The site on this target asks a binder to satisfy two kinds of chemistry at once: a greasy patch of β-strand flanked by lysines, and polar loops whose exposed backbone can take part in hydrogen bonds. The target is a lipocalin-like domain-containing protein from Bacteroidota, and the binder is a 78-residue minibinder. Every structure and every binding outcome below was computed, not measured, and may be mistaken.

Target sequence: MKFNTLKITAVALLSTLVTSCAQRLTGTWTVQRYETVTPGQQGVSLQNIGTMKFKNYGTGEKDLDYTVLGLTRAEHAPFKWTWNDGKYVSITGDDSVFSKTWIIIENKRNHQKWKSTDGTNHIQILELRK

Starting binder sequence: DEIDIKVPVWIDEKGILNILFVIDIDDGDDKIEIFILIQIEYKIDENGDEIYEVTILIIIKTEDSVEDYLYNFIIKIQ

A model of the two together, with the target as the first chain:
Amino acid sequence: MKFNTLKITAVALLSTLVTSCAQRLTGTWTVQRYETVTPGQQGVSLQNIGTMKFKNYGTGEKDLDYTVLGLTRAEHAPFKWTWNDGKYVSITGDDSVFSKTWIIIENKRNHQKWKSTDGTNHIQILELRK
Amino acid sequence: DEIDIKVPVWIDEKGILNILFVIDIDDGDDKIEIFILIQIEYKIDENGDEIYEVTILIIIKTEDSVEDYLYNFIIKIQ
């Protein structure tokens, strides 16, 4: 009788499907660009400011160092994330400009492009690259 | 021809109400995605008045372009 083999195969298939849903985002990404755009004005762009690591089960770690308007910031902190059907990403867990809802406009295996707003007259653009 | 609409709604960690329309249109020849994010925040302004600040981000993604529209306005509470 091969009942145990069938049960193991079913669990493996289910595990693969769950992993596939979030697999693209997991890993360590270089923050290639973070840009804030104000309509009618030039945007402020930061490039190659560090990494964001997306771990299994909706956790992650930031390792970012950047300067905005003369102020140096370091973000070496954990965060939580949810992947929502490849349409948006929620980042939570700390008080950061990155901790908000990001709309996914490009979703590739080695490149992510997301957009958001901070509730003012600004659009943020986030690009991640592996 | 396919049209798919999802409307997630939530209050985030900052107490901001988020309403997101995700509209996917597939016309065989054209694929259009429309995102409409509405954010509503309760605030006390610099004069001590109670307000709701509403921000609307619209993103229209086609095969060869992405267009963004941003609207922000204040509703005062008397």

On the target, I103, I105 and I123 offer hydrophobic surface, Y88 adds an aromatic ring, and K87 and K115 bring positive charge. The loop from T117 to H122 is mostly polar. The starting binder met the strands with L57 and I59 on its strand 5 and F35 on its strand 4. Its acids answered the lysines: D24 and E33 paired with K87, and D68 with K115. At the loops, T55 hydrogen-bonded to the backbone of G119, while L70 on strand 6 lay against N121, H122 and I123.

### Design 1: D24Q + Q39N

Two polar swaps were made, D24Q on strand 3 and Q39N on strand 4. Together they are predicted to be harmless, with no real change in affinity. D24 had formed a salt bridge with the target's K87; Q24 still lay against that lysine but had no charge to offer. The binder's E33 kept its own salt bridge to K87, which may be why the loss was tolerated. Residue 39 only grazed T117 and G119 before and after.

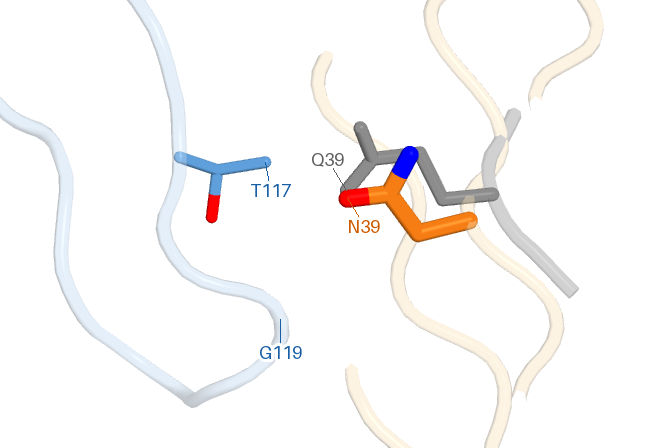
Close-up of Q39N near the target's T117 and G119, with the old side chain in gray, the new one in orange and the target's residues in blue. In every panel, a dashed line is a polar contact in that particular model; the description keeps to bonds found in a majority of the models.

### Design 2: L57Q + I59Q + V66E

This design put polar or charged groups at three hydrophobic positions, L57 and I59 on strand 5 and V66 on strand 6. Computed binding went down sharply. L57 had covered S116, T117 and I123, and I59 had covered I103, I105 and K115, while V66 made only light contact. The model could not place the new side chains reliably, so there are no new contacts to read. A likely reason is that glutamine and glutamate are poor partners for a greasy surface, though the three mutations cannot be separated.

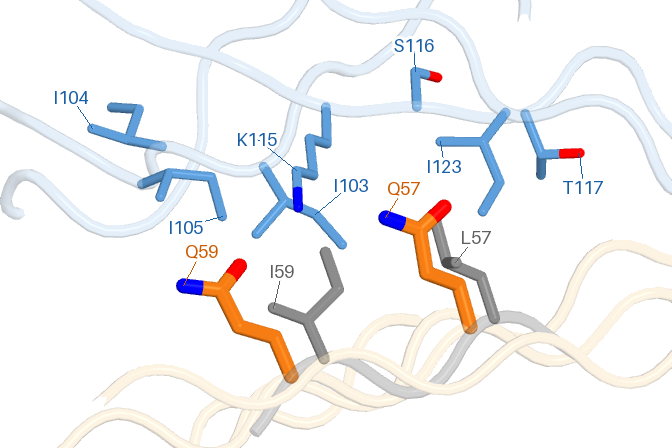
Close-up of L57Q and I59Q with the target's I103, I104, I105, K115, S116, T117 and I123.

### Design 3: L70I

A single mutation, L70I, moved one methyl group on strand 6. Predicted affinity rose by a large margin, and this became the best design so far. L70 had touched N121, H122 and I123 on the target; I70 kept all three and added P39. The side chain is the same size and just as greasy, so the gain probably comes from its branched shape fitting this pocket better.

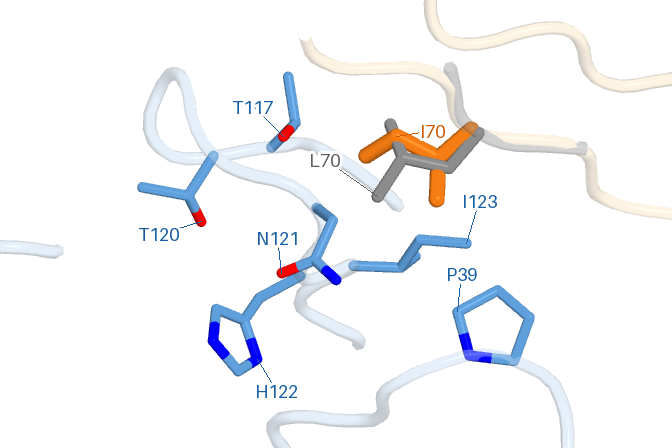
Close-up of L70I with the target's P39, T117, T120, N121, H122 and I123.

### Design 4: V22Q + T55S

V22Q on strand 3 and T55S on strand 5 were added to the I70 binder. The pair is predicted to bind worse. Q22 still lay on K87 and also reached Y88, and S55 kept the hydrogen bond to G119's backbone while adding one to T120's. Yet the salt bridge from the binder's K6 to D85 disappeared, as did I70's contact with H122. Both mutations removed hydrophobic surface, which may have cost more than the new polar contacts returned; which one mattered more is unresolved.

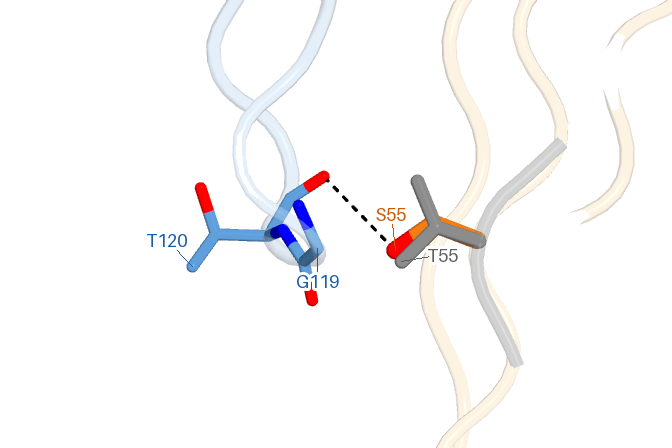
Close-up of T55S beside the target's G119 and T120, with the old binder laid onto the new pose.

### Design 5: E53N

E53N, on strand 5, was tested alone. It made no appreciable difference to computed binding. E53 had only brushed G119, whereas N53 hydrogen-bonded to that residue's backbone. In the same model, however, the binder's Q39 and T55 both lost their hydrogen bonds to G119, so the new bond may simply have replaced others.

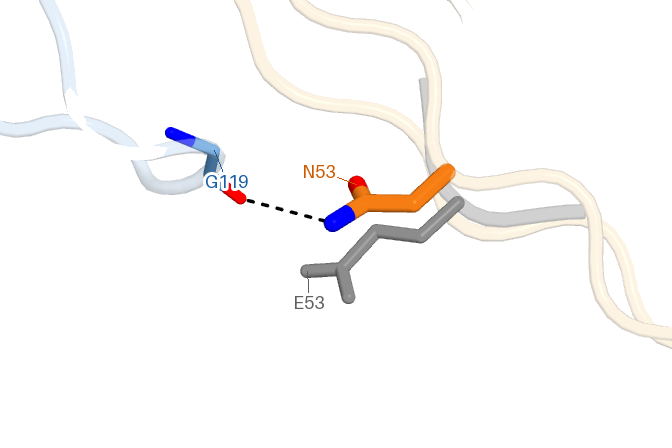
Close-up of E53N beside the target's G119.

### Design 6: V22R + K61L

This design combined V22R on strand 3 with K61L on strand 5. Predicted affinity fell steeply. V22 had rested on K87, but R22 only skimmed G86, and the neighboring D24 lost its salt bridge to K87. L61 still covered I105 but gave up K61's hydrogen bond to the backbone there. Placing a positive arginine near a positive lysine is a plausible cause, although K61L was not tested separately.

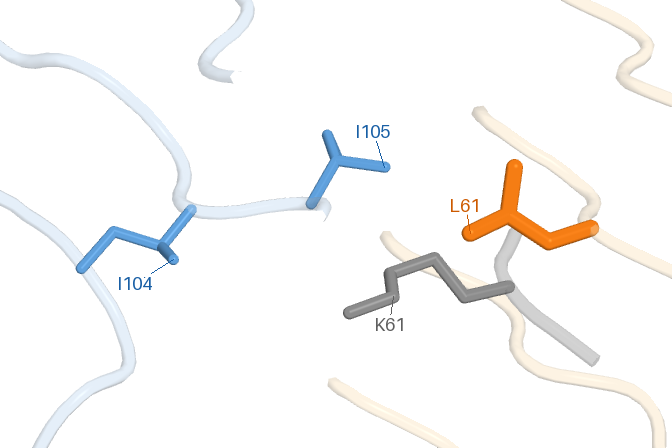
Close-up of K61L beside the target's I104 and I105.

### Design 7: E33Q + I59K + N72H

Three strands changed at once, with E33Q on strand 4, I59K on strand 5 and N72H on strand 6. The combination is predicted to be very harmful. E33 had paired with K87, I59 had covered I103, I105 and K115, and N72 had hydrogen-bonded to G119's backbone while touching T120 and N121. None of the replacements could be placed with confidence. One likely problem is charge: K59 would bring a positive group to a greasy patch beside the target's own K115. The share owed to each mutation is unknown.

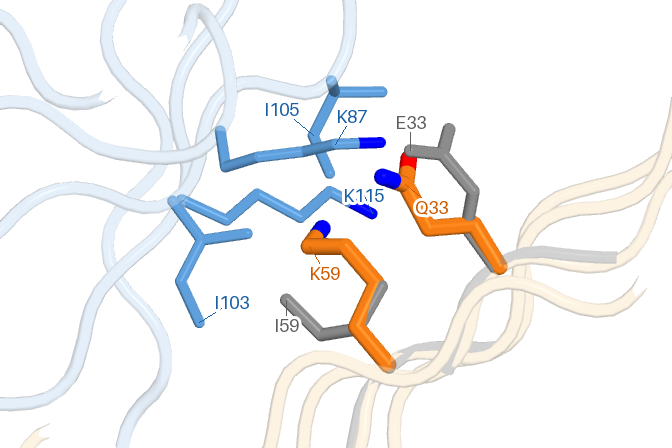
Close-up of I59K and E33Q near the target's K87, I103, I105 and K115, with the variant laid onto the earlier design's pose.

### Design 8: I59M

I59M was a mild swap by comparison, one hydrophobic side chain for another. Computed binding nevertheless went down by a large margin. M59 touched the same three target residues as I59 had: I103, I105 and K115. The contacts therefore do not explain the drop. Methionine's longer, more flexible chain may fill the space less well than compact isoleucine, but that is only an inference.

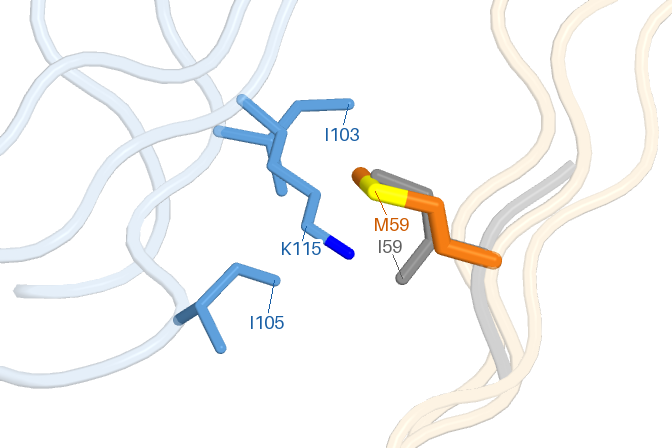
Close-up of I59M with the target's I103, I105 and K115.

### Design 9: Q39S + E53M + I70Y

Q39S, E53M and I70Y all changed the end of the binder that faces the target's loops. The trio is predicted to bind far worse. S39 lost the hydrogen bond that Q39 had made to G119's backbone, and M53 made only the same faint contact as E53. Y70 gained hydrogen bonds to the backbone of T120 and N121 but let go of P39 and H122. Tyrosine may be too bulky for the space that I70 filled, though the other two mutations could share the blame.

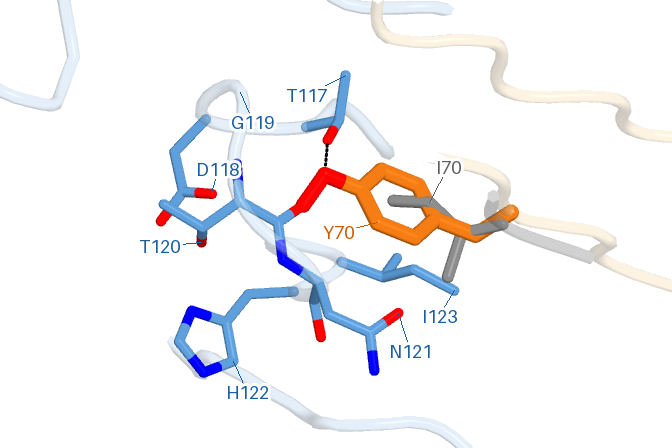
Close-up of I70Y with the target's T117, D118, G119, T120, N121, H122 and I123.

### Design 10: I70V

I70V trimmed a single methylene from the strand 6 side chain. It is predicted to be harmful, though less so than the previous design. V70 still touched P39, N121 and I123 but no longer reached H122. Elsewhere, K6 lost its salt bridge to D85, and Q39 and T55 lost their hydrogen bonds to G119. The simplest reading is that valine is slightly too small to fill this spot.

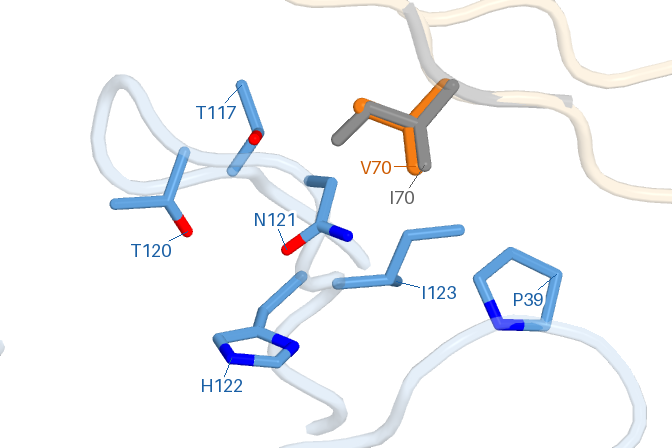
Close-up of I70V with the target's P39, T117, T120, N121, H122 and I123.

### Design 11: Q39L + E53N

E53N returned, this time joined by Q39L on strand 4. Predicted affinity rose, and this became the best design so far. L39 gave up Q39's hydrogen bond to G119 and lay on T117 instead, while N53 supplied a hydrogen bond to G119's backbone. T55 also came to rest on T117. Since E53N alone had changed little, the gain seems to need Q39L, perhaps because leucine adds hydrophobic contact where N53 can cover the polar loop.

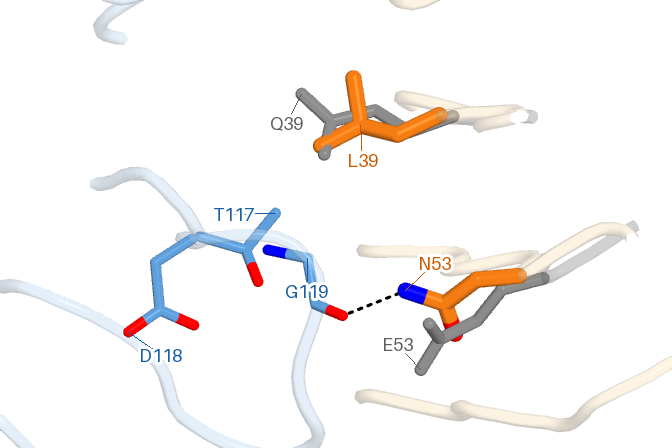
Close-up of Q39L and E53N with the target's T117, D118 and G119.

### Design 12: V22I + K61I

V22I and K61I placed isoleucine at two positions already on the interface. Together they are predicted to be neutral. I22 kept V22's contact with K87 and added Y88. I61 stayed on I105 but lost K61's hydrogen bond to the backbone, and K6's salt bridge to D85 went as well. The added greasy contact may have offset the lost polar ones.

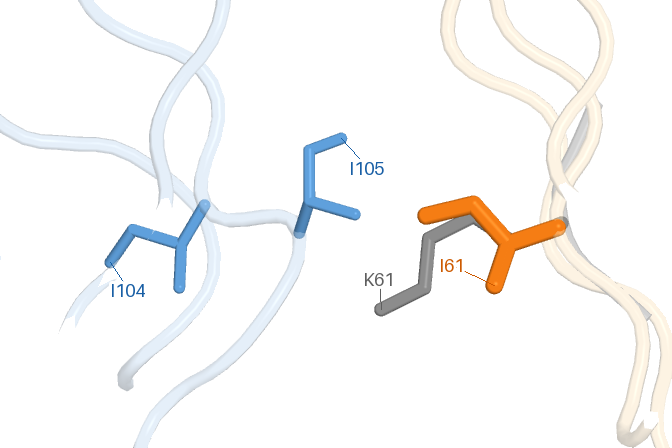
Close-up of K61I beside the target's I104 and I105.

### Design 13: V9I + K76P

V9I on strand 2 and K76P on strand 6 both lay away from the target. Computed binding stayed about where it was. None of the four side chains, old or new, held a steady contact with the target, which fits the lack of effect.

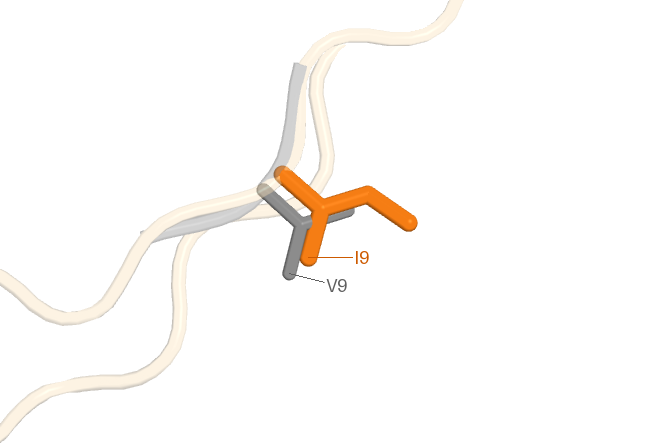
Close-up of V9I, with no target residue close enough to be drawn.

### Design 14: P8E + I70L

P8E changed a binder loop, and I70L restored the starting residue on strand 6. Predicted affinity fell. E8 exchanged P8's contact with Y88 for a hydrogen bond to it, and L70 touched P39, N121, H122 and I123, one residue more than I70 had. Contact counts alone would not foretell the loss. It does agree with the earlier preference for isoleucine's shape over leucine's at 70, but P8E may also have contributed.

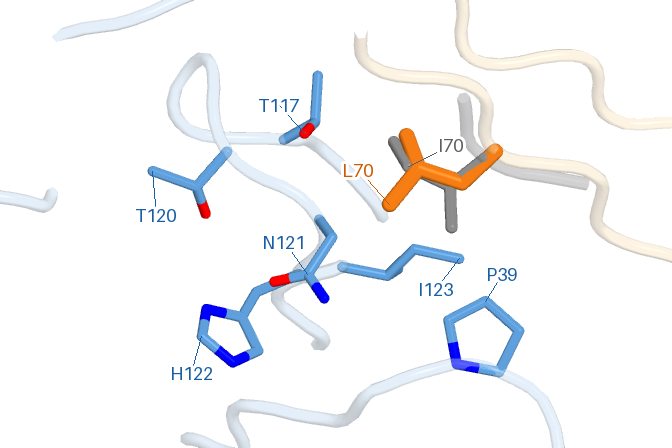
Close-up of I70L with the target's P39, T117, T120, N121, H122 and I123.

### Design 15: D1G + L37Y + I77L

D1G and I77L sat near the binder's two ends, while L37Y fell on strand 4 within the interface. The three together are predicted to be helpful, giving a new best design so far. Neither end position held a steady contact with the target before or after. L37 had made only slight contact with I103 and T117, and Y37 covered both firmly. The larger aromatic ring is the likeliest source of the gain, though it was never tested alone.

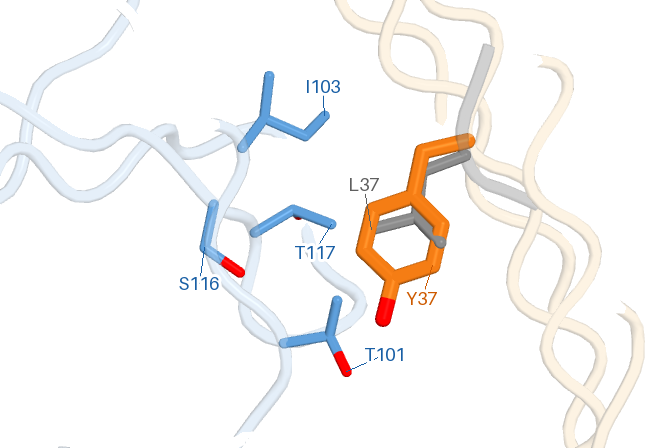
Close-up of L37Y with the target's T101, I103, S116 and T117.

### Design 16: F35L

F35L, also on strand 4, replaced an aromatic ring with a smaller side chain. The change is predicted to weaken binding. F35 had spanned K87 and I103, but L35 kept only I103. The model also lost K6's salt bridge to D85, E13's hydrogen bond to G93's backbone and L57's contact with T117. Leucine probably covers too little surface here.

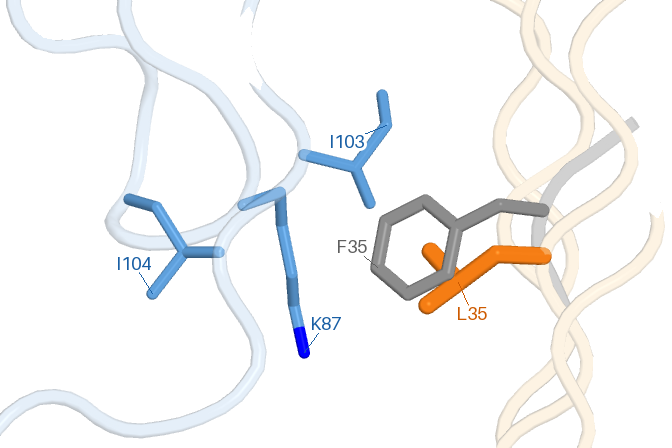
Close-up of F35L with the target's K87, I103 and I104.

### The final binder and what this target wants

The best design overall was the one carrying D1G, L37Y, Q39L, E53N, L70I and I77L, and it is predicted to bind far better than the start.

Final binder sequence: GEIDIKVPVWIDEKGILNILFVIDIDDGDDKIEIFIYILIEYKIDENGDEIYNVTILIIIKTEDSVEDYIYNFIIKLQ

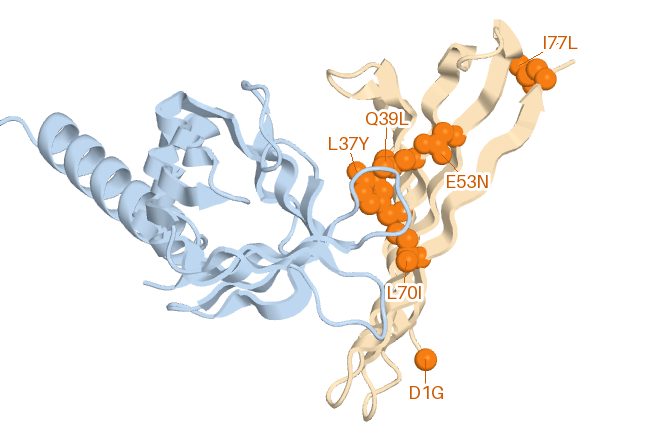
The whole final complex, with the target in pale blue, the binder in pale orange and the side chains that differ from the start shown as orange spheres.

The predictions favor a hydrophobic center with a polar rim. Position 59, over I103, I105 and K115, carries the clearest demand: isoleucine was preferred, and even methionine was costly. Position 70 also favored isoleucine. Valine did worse alone, and leucine was the poorer choice in the one clean comparison; tyrosine failed only in company. On strand 4, the predictions favor an aromatic at 35, and probably at 37, with leucine at 39 when N53 serves G119.

Near K87, a hydrophobic residue at 22 looks suitable, and arginine is best avoided, though it was tested only alongside K61L. An acid at 33 or 24 suits that lysine, but D24 appeared dispensable while E33 remained. The K6 salt bridge to D85 vanished in neutral designs as well as poor ones, so it seems a weak guide. Above all, the predictions advise against polar or charged side chains over the isoleucine patch, and against judging a mutation by its number of contacts alone.